Scientist: One lysine on a helix of the target is surrounded by binder residues, which touch both its side chain and its backbone. The target is the divalent-cation tolerance protein CutA from Candidatus Pelagibacter, and the design is an 86-residue minibinder.

The target sequence is MSNHVILYITCKNNKEAILISDKLISSKLIACANIIKNVTSIFRWKKKLNKNKEVILLAKTAQKNVKRIEKTVKKLHSYNIPCILFLEIKYGNKEFLKWITTNT

The starting binder is DPGFFRRQMRRIAELSPDPAVQALYRAFRERLERGEASNEEAALAAGFAALSDEEQRGFNRALLRLSERGHFTDAETVRIVRALPQ

Backbone model:
Amino acid sequence: MSNHVILYITCKNNKEAILISDKLISSKLIACANIIKNVTSIFRWKKKLNKNKEVILLAKTAQKNVKRIEKTVKKLHSYNIPCILFLEIKYGNKEFLKWITTNT
Amino acid sequence: DPGFFRRQMRRIAELSPDPAVQALYRAFRERLERGEASNEEAALAAGFAALSDEEQRGFNRALLRLSERGHFTDAETVRIVRALPQ
């Protein structure tokens, strides 16, 4: 059974996002990545409202890779509790989903 | 560019007192000096793999900080990280 997932990671800056993306692609753990810069993140931390600039890394991959992706990202990520989320792709372009599988 | 990993690891060790950086540099140098690796990249990979998970994270964070401060280009940083096993 091969499921496809979107990897969602928030990074502190573009350099971190590029470093993580490159490592995951070169390791064949993700098929491709999109980096969205200039993101305003609003969150509660230590009971206070915080507002920071961050970068979002989105990637497409196969479900089989999620454990190794999480391990790899935790070793690279600057945050102690990094946002690493896997979103299941219920439906999508069949040929693109196959491309994800072929390239991971 | 022969000697890239030897030069960059020396630069990193000179710029950062972090124990994880020093541990990796020592492991890298020892493997090169003893001929225990087929090339510099393999020596680096083996040295990194021998580190604890905490040390591996410590090195990665130290390298990112040096890159953010302008000591390494994105291309140099990426090349170093590609050589590191999972």

How do they fit together?

Colleague: All the structures and effects here come from prediction rather than measurement, so real binding may differ. That lysine is the target's Lys75, reached by the binder's fourth helix and tail. The fourth helix continues past the target's His77 to Asn80 loop toward Lys12, while the fifth lies along target residues Lys15, Leu19, Asp22 and Lys23.

Scientist: Taking that design as the incumbent, how does the binder mutant Asn60→Arg/Val78→Leu/Val81→Ile fare?

Colleague: It is a far poorer predicted binder, with no reliable placement on the target. In the incumbent, Asn60 hydrogen-bonds to the backbone of target Lys75, Val78 rests against Asp22, and Val81 against Leu19 and Lys23. All three replacements are larger, so crowding is plausible, but none can be singled out.

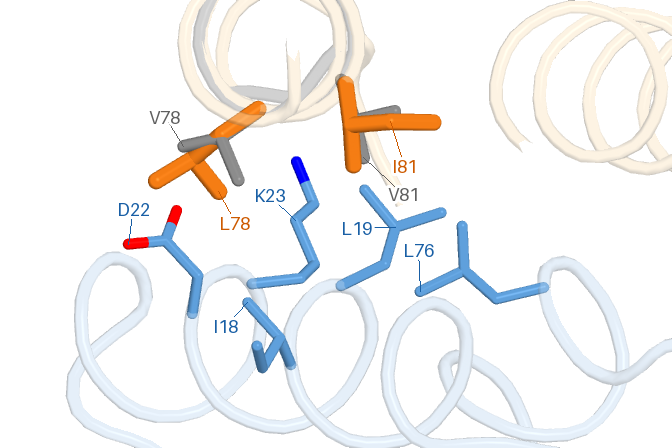
Val78→Leu and Val81→Ile overlaid on the earlier pose near target Leu19, Asp22 and Lys23, with old side chains gray, new ones orange and target residues blue. Dashes in these pictures mark polar contacts in a single prediction; some don't hold up in repeat predictions, and the text doesn't count them.

Scientist: What about Ser67→Ala/Glu68→Gln/Thr77→Ser?

Colleague: That brings a large predicted loss, and the binder's position becomes uncertain. Glu68 normally forms a salt bridge with target Lys12 and a hydrogen bond with Asn13, Thr77 leans on Leu19, and Ser67 only grazes Lys15. Glutamine removes a charge and serine at 77 removes a methyl group, and either might matter.

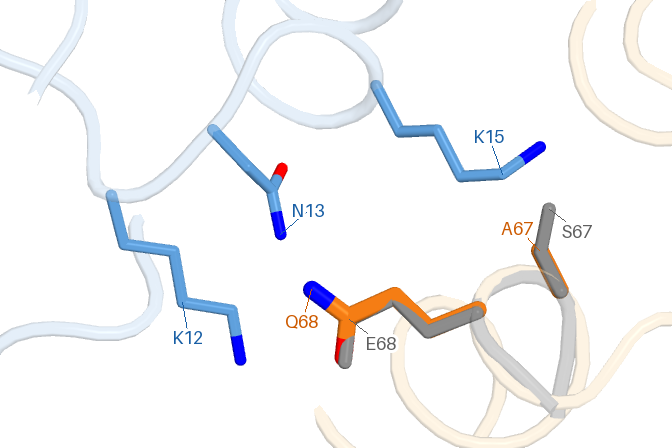
Glu68→Gln and Ser67→Ala overlaid on the earlier pose beside target Lys12, Asn13 and Lys15.

Scientist: And Asn60→His by itself?

Colleague: The calculation strongly disfavors it and finds no dependable complex. Asn60 fits against target Lys75 and Leu76 while bonding to the Lys75 backbone. Histidine can form hydrogen bonds too, but its ring probably cannot match the geometry of the small amide.

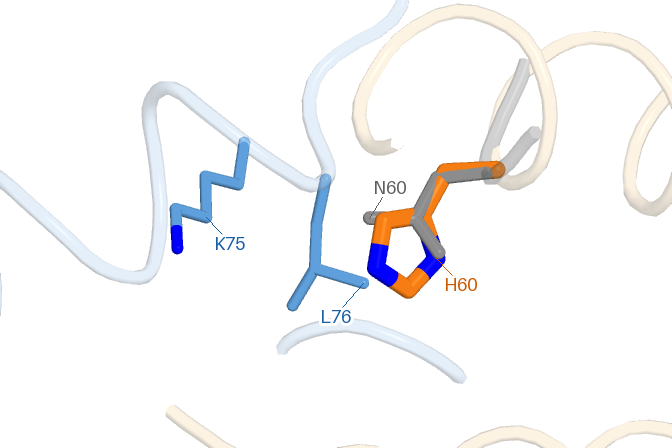
Asn60→His beside target Lys75 and Leu76.

Scientist: What does Gln86→Asp do at the end of the tail?

Colleague: The mutant is predicted to bind more weakly. Gln86 makes a backbone hydrogen bond with target Lys75, whereas aspartate only brushes Thr72 and Lys75. A negative charge near lysine sounds attractive, but this shorter side chain seems unable to exploit it.

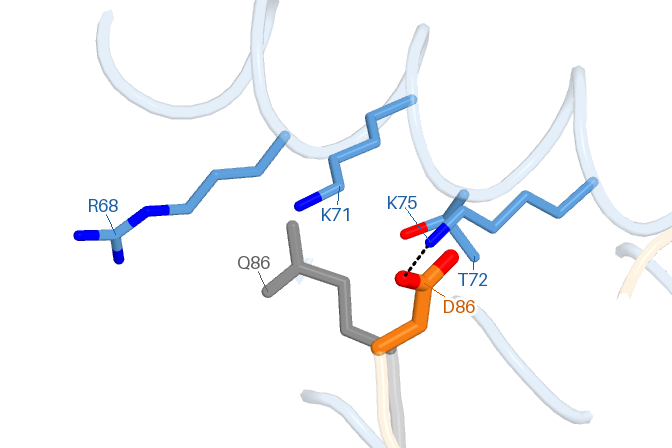
Gln86→Asp near target Arg68, Lys71, Thr72 and Lys75.

Scientist: How about Gln56→Trp in the fourth helix?

Colleague: By the model, it is much less likely to bind, and no trustworthy pose emerges. Gln56 hydrogen-bonds to target Lys75. Tryptophan lacks the amide oxygen that can accept such a bond, and its bulk may intrude on the neighbors around that lysine.

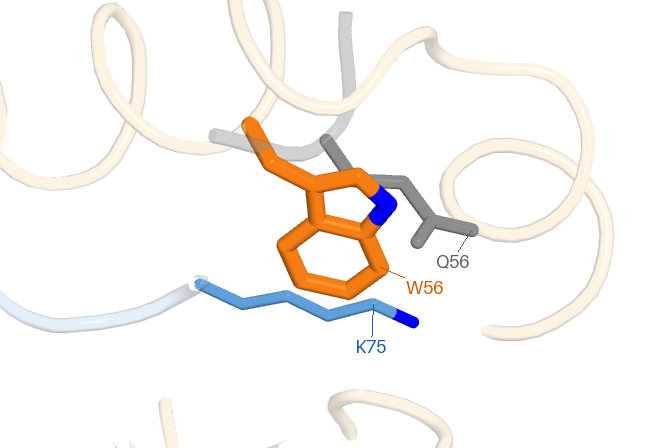
Gln56→Trp next to target Lys75.

Scientist: What happens with Arg61→Ile/Glu68→Tyr/Leu84→Tyr?

Colleague: The predicted loss is large, leaving the docking unresolved. Arg61 hydrogen-bonds to target Asn80 and the backbones of His77 and Tyr79, which an isoleucine side chain cannot do. Tyrosine at 68 gives up the charge that pairs with Lys12, and Leu84 has a backbone bond to Lys23 that might be disturbed. Their separate effects are unknown.

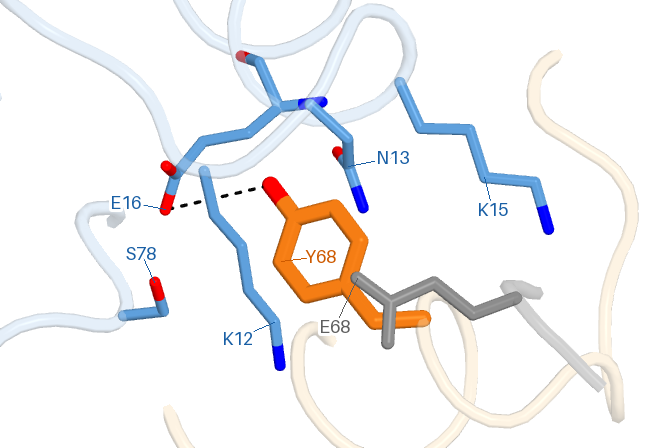
Glu68→Tyr near target Lys12, Asn13, Lys15, Glu16 and Ser78.

Scientist: Back at position 56, what about Gln56→Asp?

Colleague: It is a poorer predicted binder. Aspartate lies against target Lys75 and replaces the hydrogen bond with a salt bridge, so the contacts alone do not explain the loss. The binder's Asp53 already pairs with that lysine, and another acid one helical turn away may add repulsion.

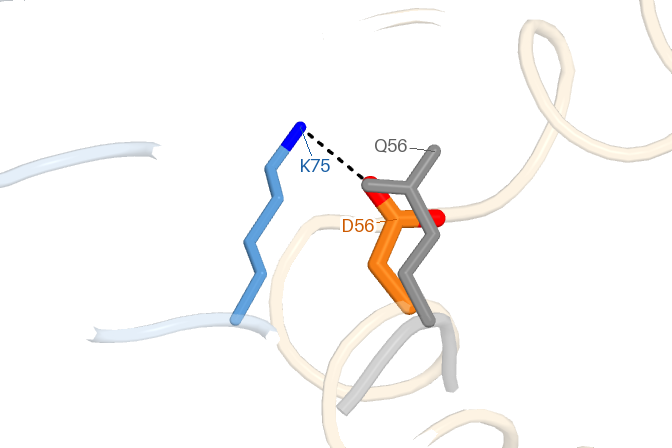
Gln56→Asp beside target Lys75.

Scientist: And Asn39→Asp, in a binder loop?

Colleague: That is a predicted gain, and the mutant becomes the incumbent. Neither residue at 39 keeps steady contact with the target, although the binder's Gln86 now also rests on target Lys23 and Leu76. Extra negative charge might suit this lysine-rich target, but the contacts offer no direct explanation.

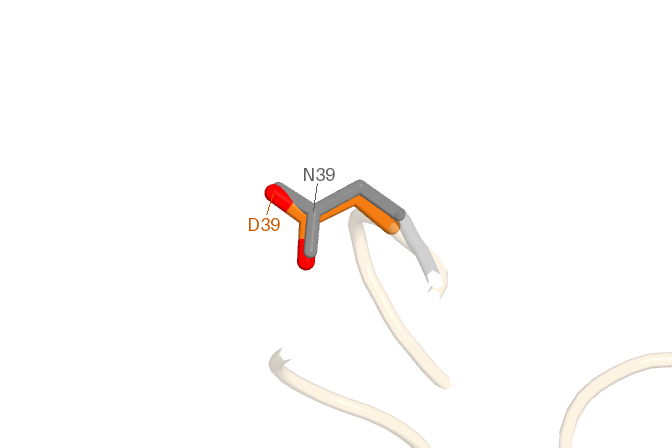
Asn39→Asp, with no target residue close enough to show.

Scientist: With Asp39 carried forward, how does Thr77→Asn do?

Colleague: The calculation disfavors it. Thr77 sits against target Leu19, which asparagine hardly reaches. The binder's Asp74 picks up contact with Ile18, but Val81 loses Leu19, Gln86 loses Lys23, and the salt bridge from Asp53 to Lys75 disappears. Threonine's methyl group probably suits the leucine better than a polar amide does.

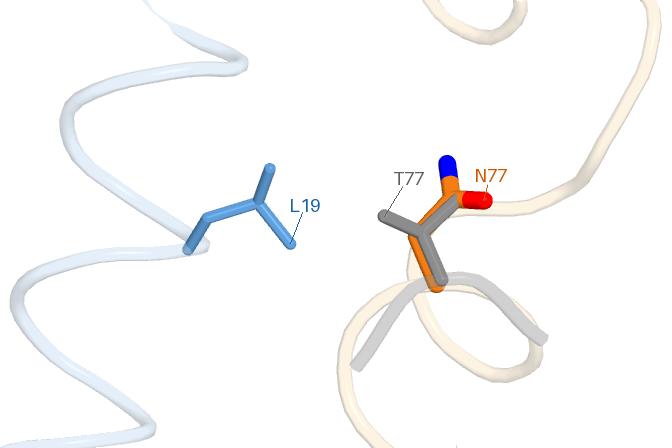
Thr77→Asn beside target Leu19.

Scientist: What comes of Asn60→Leu?

Colleague: It is predicted to bind far more weakly, with no convincing arrangement on the target. Leucine resembles asparagine in shape and could in principle touch target Leu76, but its side chain cannot bond to the Lys75 backbone. Together with the histidine result, this suggests the position needs both compact size and the right polar group.

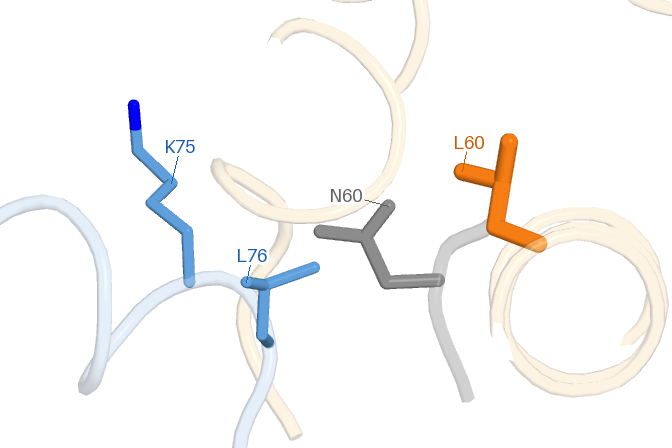
Asn60→Leu overlaid on the earlier pose beside target Lys75 and Leu76.

Scientist: And Ser67→Glu/Leu84→Asp/Gln86→Asp?

Colleague: This mutant is far less likely to bind, by the model, which cannot place it with confidence. In the incumbent, Ser67 skims target Lys15, Leu84 has its backbone bond to Lys23, and Gln86 lies against Lys23, Thr72, Lys75 and Leu76. Acids may suit the tail's partly nonpolar surroundings badly, though the blame cannot be divided. Nearby lysines do not guarantee a benefit from negative charge.

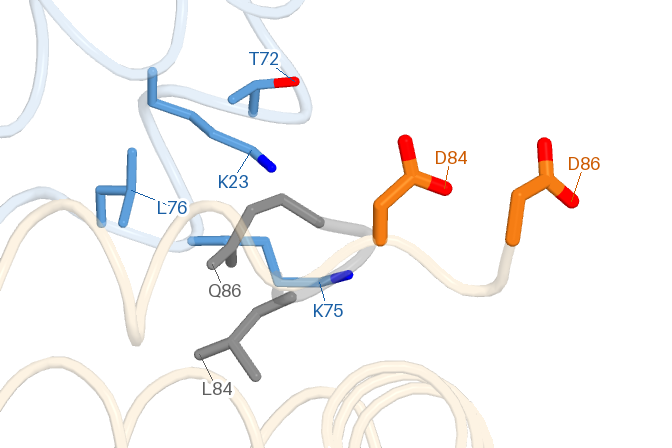
Gln86→Asp and Leu84→Asp overlaid on the earlier pose near target Lys23, Thr72, Lys75 and Leu76.

Scientist: What about Gln86→Phe?

Colleague: It is a much better predicted binder and takes over as the incumbent. Phenylalanine touches the same target residues as glutamine: Lys23, Thr72, Lys75 and Leu76. Backbone hydrogen bonds from position 86 to Lys75 and from the binder's Arg82 to Lys23 are lost, while Val81 gains contact with Leu76. The ring likely covers the leucine and the hydrocarbon stems of the lysines, something aspartate is ill suited to do.

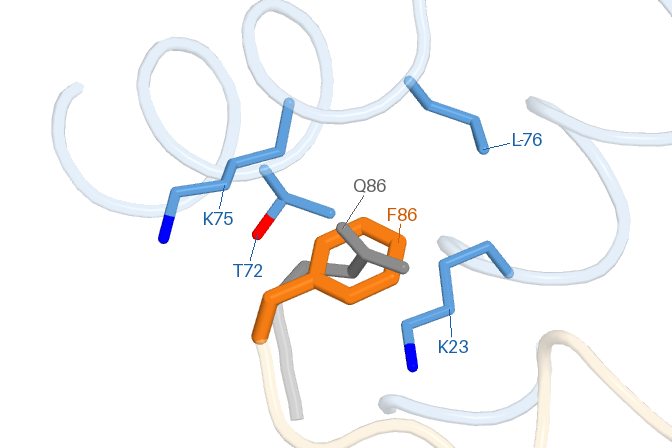
Gln86→Phe among target Lys23, Thr72, Lys75 and Leu76.

Scientist: On that background, how does Ala13→Ser/Glu55→Gly/Gln56→Arg fare?

Colleague: The calculation disfavors it heavily, and the binding mode is left in doubt. Of these binder residues, only Gln56 steadily touches the target, at Lys75. Arginine would put a positive charge beside that lysine, but glycine at 55 could also loosen the fourth helix, so the cause is open.

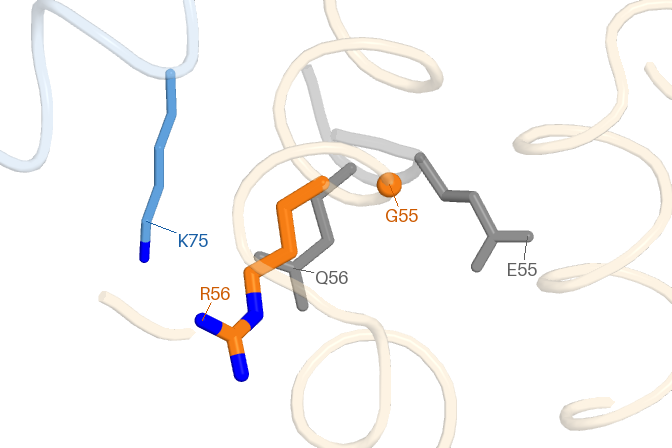
Gln56→Arg and Glu55→Gly near target Lys75.

Scientist: And Arg31→Ala/Leu64→Phe/Ala75→Glu?

Colleague: That mutant is predicted to bind more tightly, so all three mutations enter the incumbent. Phe64 keeps leucine's contacts with target Lys15 and Glu16 and extends to Ser78, while the binder's Glu68 gains packing against Lys12. Binder positions 31 and 75 have no lasting target contact before or after, though both mutations make the binder more negative. Better filling at 64 is plausible, but it cannot be separated from the other changes.

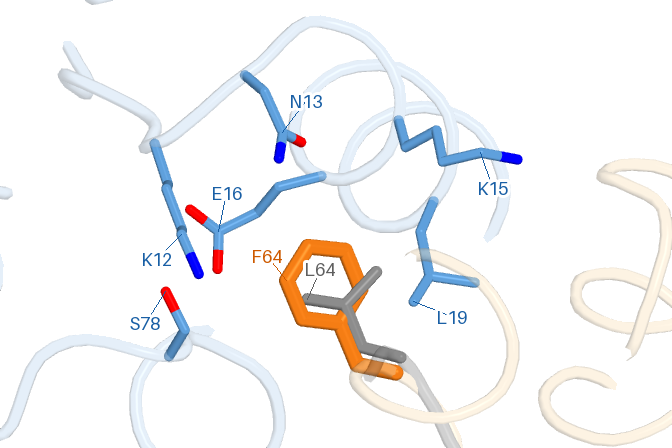
Leu64→Phe near target Lys15, Glu16, Leu19 and Ser78.

Scientist: What does Asn60→Met/Glu68→Tyr/Arg82→Ala do?

Colleague: A large predicted loss follows, without a credible bound structure. These side chains cannot reproduce the bond from Asn60 to the target's Lys75 backbone, the salt bridge from Glu68 to Lys12, or the one from Arg82 to Asp22. The single mutants at 60 suggest that losing asparagine could be enough.

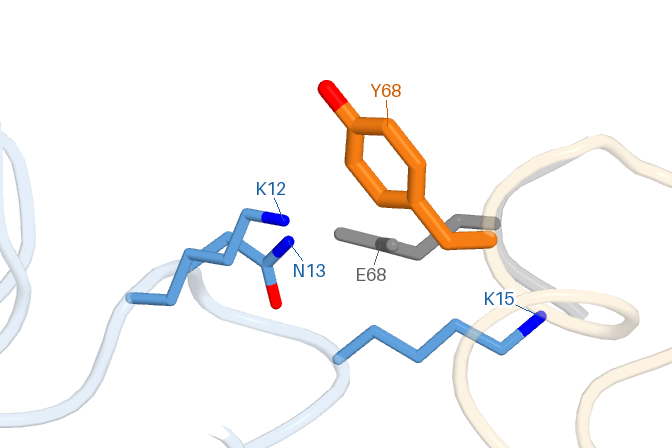
Glu68→Tyr beside target Lys12, Asn13 and Lys15.

Scientist: How about Asn60→Val/Arg82→Ile/Phe86→Asp?

Colleague: It is a much poorer predicted binder, and the model settles on no firm pose. Valine lacks the amide that bonds to target Lys75, isoleucine lacks the charge for Asp22, and aspartate removes the ring lying over Leu76. Each could contribute.

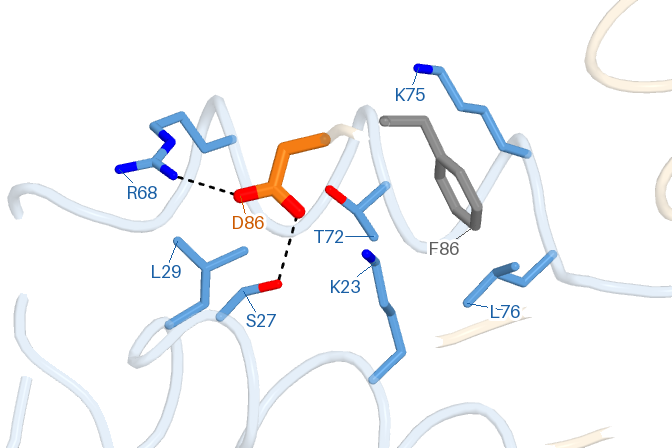
Phe86→Asp near target Lys23, Thr72, Lys75 and Leu76.

Scientist: And Phe72→Tyr?

Colleague: Predicted binding is essentially unchanged, so the incumbent stays. The binder's Phe72 only just reaches target Lys15, and tyrosine makes no consistent contact. At this fringe of the interface, an added hydroxyl seems to have little to act on.

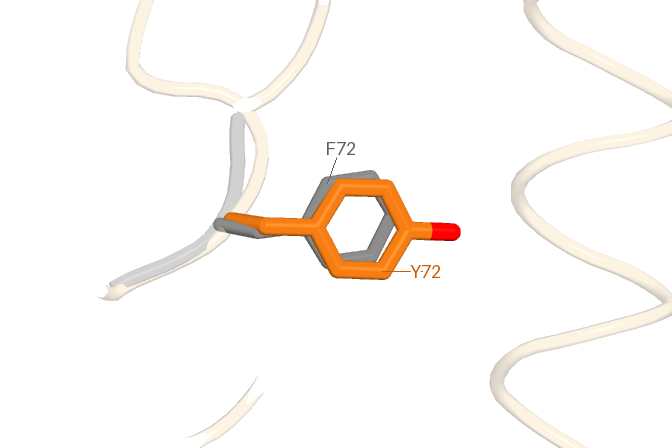
Phe72→Tyr, with no target residue near enough to appear.

Scientist: What about Arg82→Ile alone?

Colleague: By the model, it is less likely to bind. Isoleucine keeps the contact with target Ser26 but loses the salt bridge to Asp22, and the binder's Glu68 loses its packing against Lys12. This suggests that arginine's charge is useful here, beyond the surface it covers.

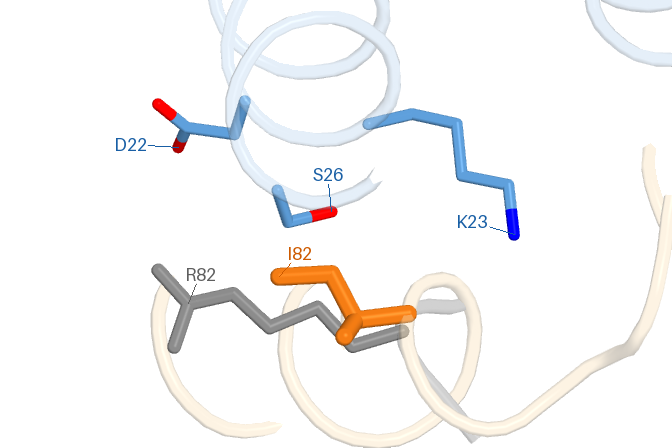
Arg82→Ile near target Asp22, Lys23 and Ser26.

Scientist: Which design comes out best overall?

Colleague: The one carrying Arg31→Ala/Asn39→Asp/Leu64→Phe/Ala75→Glu/Gln86→Phe. It is a far better predicted binder than the starting design, and its interface is modelled with confidence.

Its sequence is DPGFFRRQMRRIAELSPDPAVQALYRAFREALERGEASDEEAALAAGFAALSDEEQRGFNRALFRLSERGHFTDEETVRIVRALPF

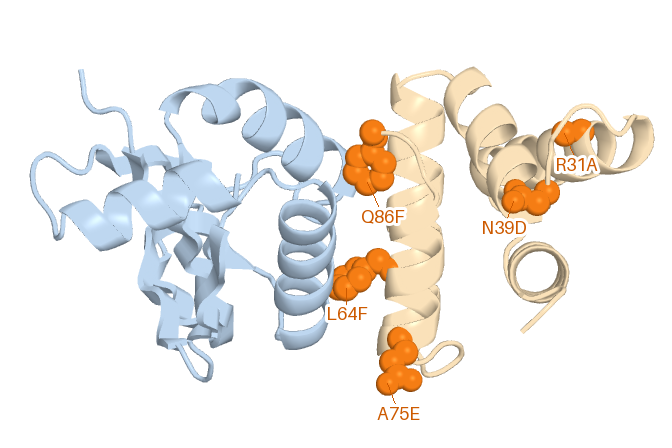
The whole final complex, with the target pale blue, the binder pale orange and the side chains that differ from the start as orange spheres.

Scientist: So what does this target want from a binder?

Colleague: The predictions favor a precise polar fit around target Lys75, with Asp53 supplying the charge, Gln56 a neutral amide and Asn60 the bond to the backbone. The binder's Arg61 holds the His77 to Asn80 loop, Glu68 pairs with Lys12, Asp74 with Lys15, and Arg82 with Asp22. Of those four, only Arg82 is tested by a single mutation.

For packing, the predictions favor phenylalanine at binder position 86, over target Leu76 and the neighboring lysine stems, with compact Thr77, Val78 and Val81 along Leu19. Phenylalanine at 64 is also supported, though only in combination. The calculation argues against replacing Asn60 or Gln56, putting asparagine at 77, removing the charge at 82, or placing an acid at 86 simply because lysines are near.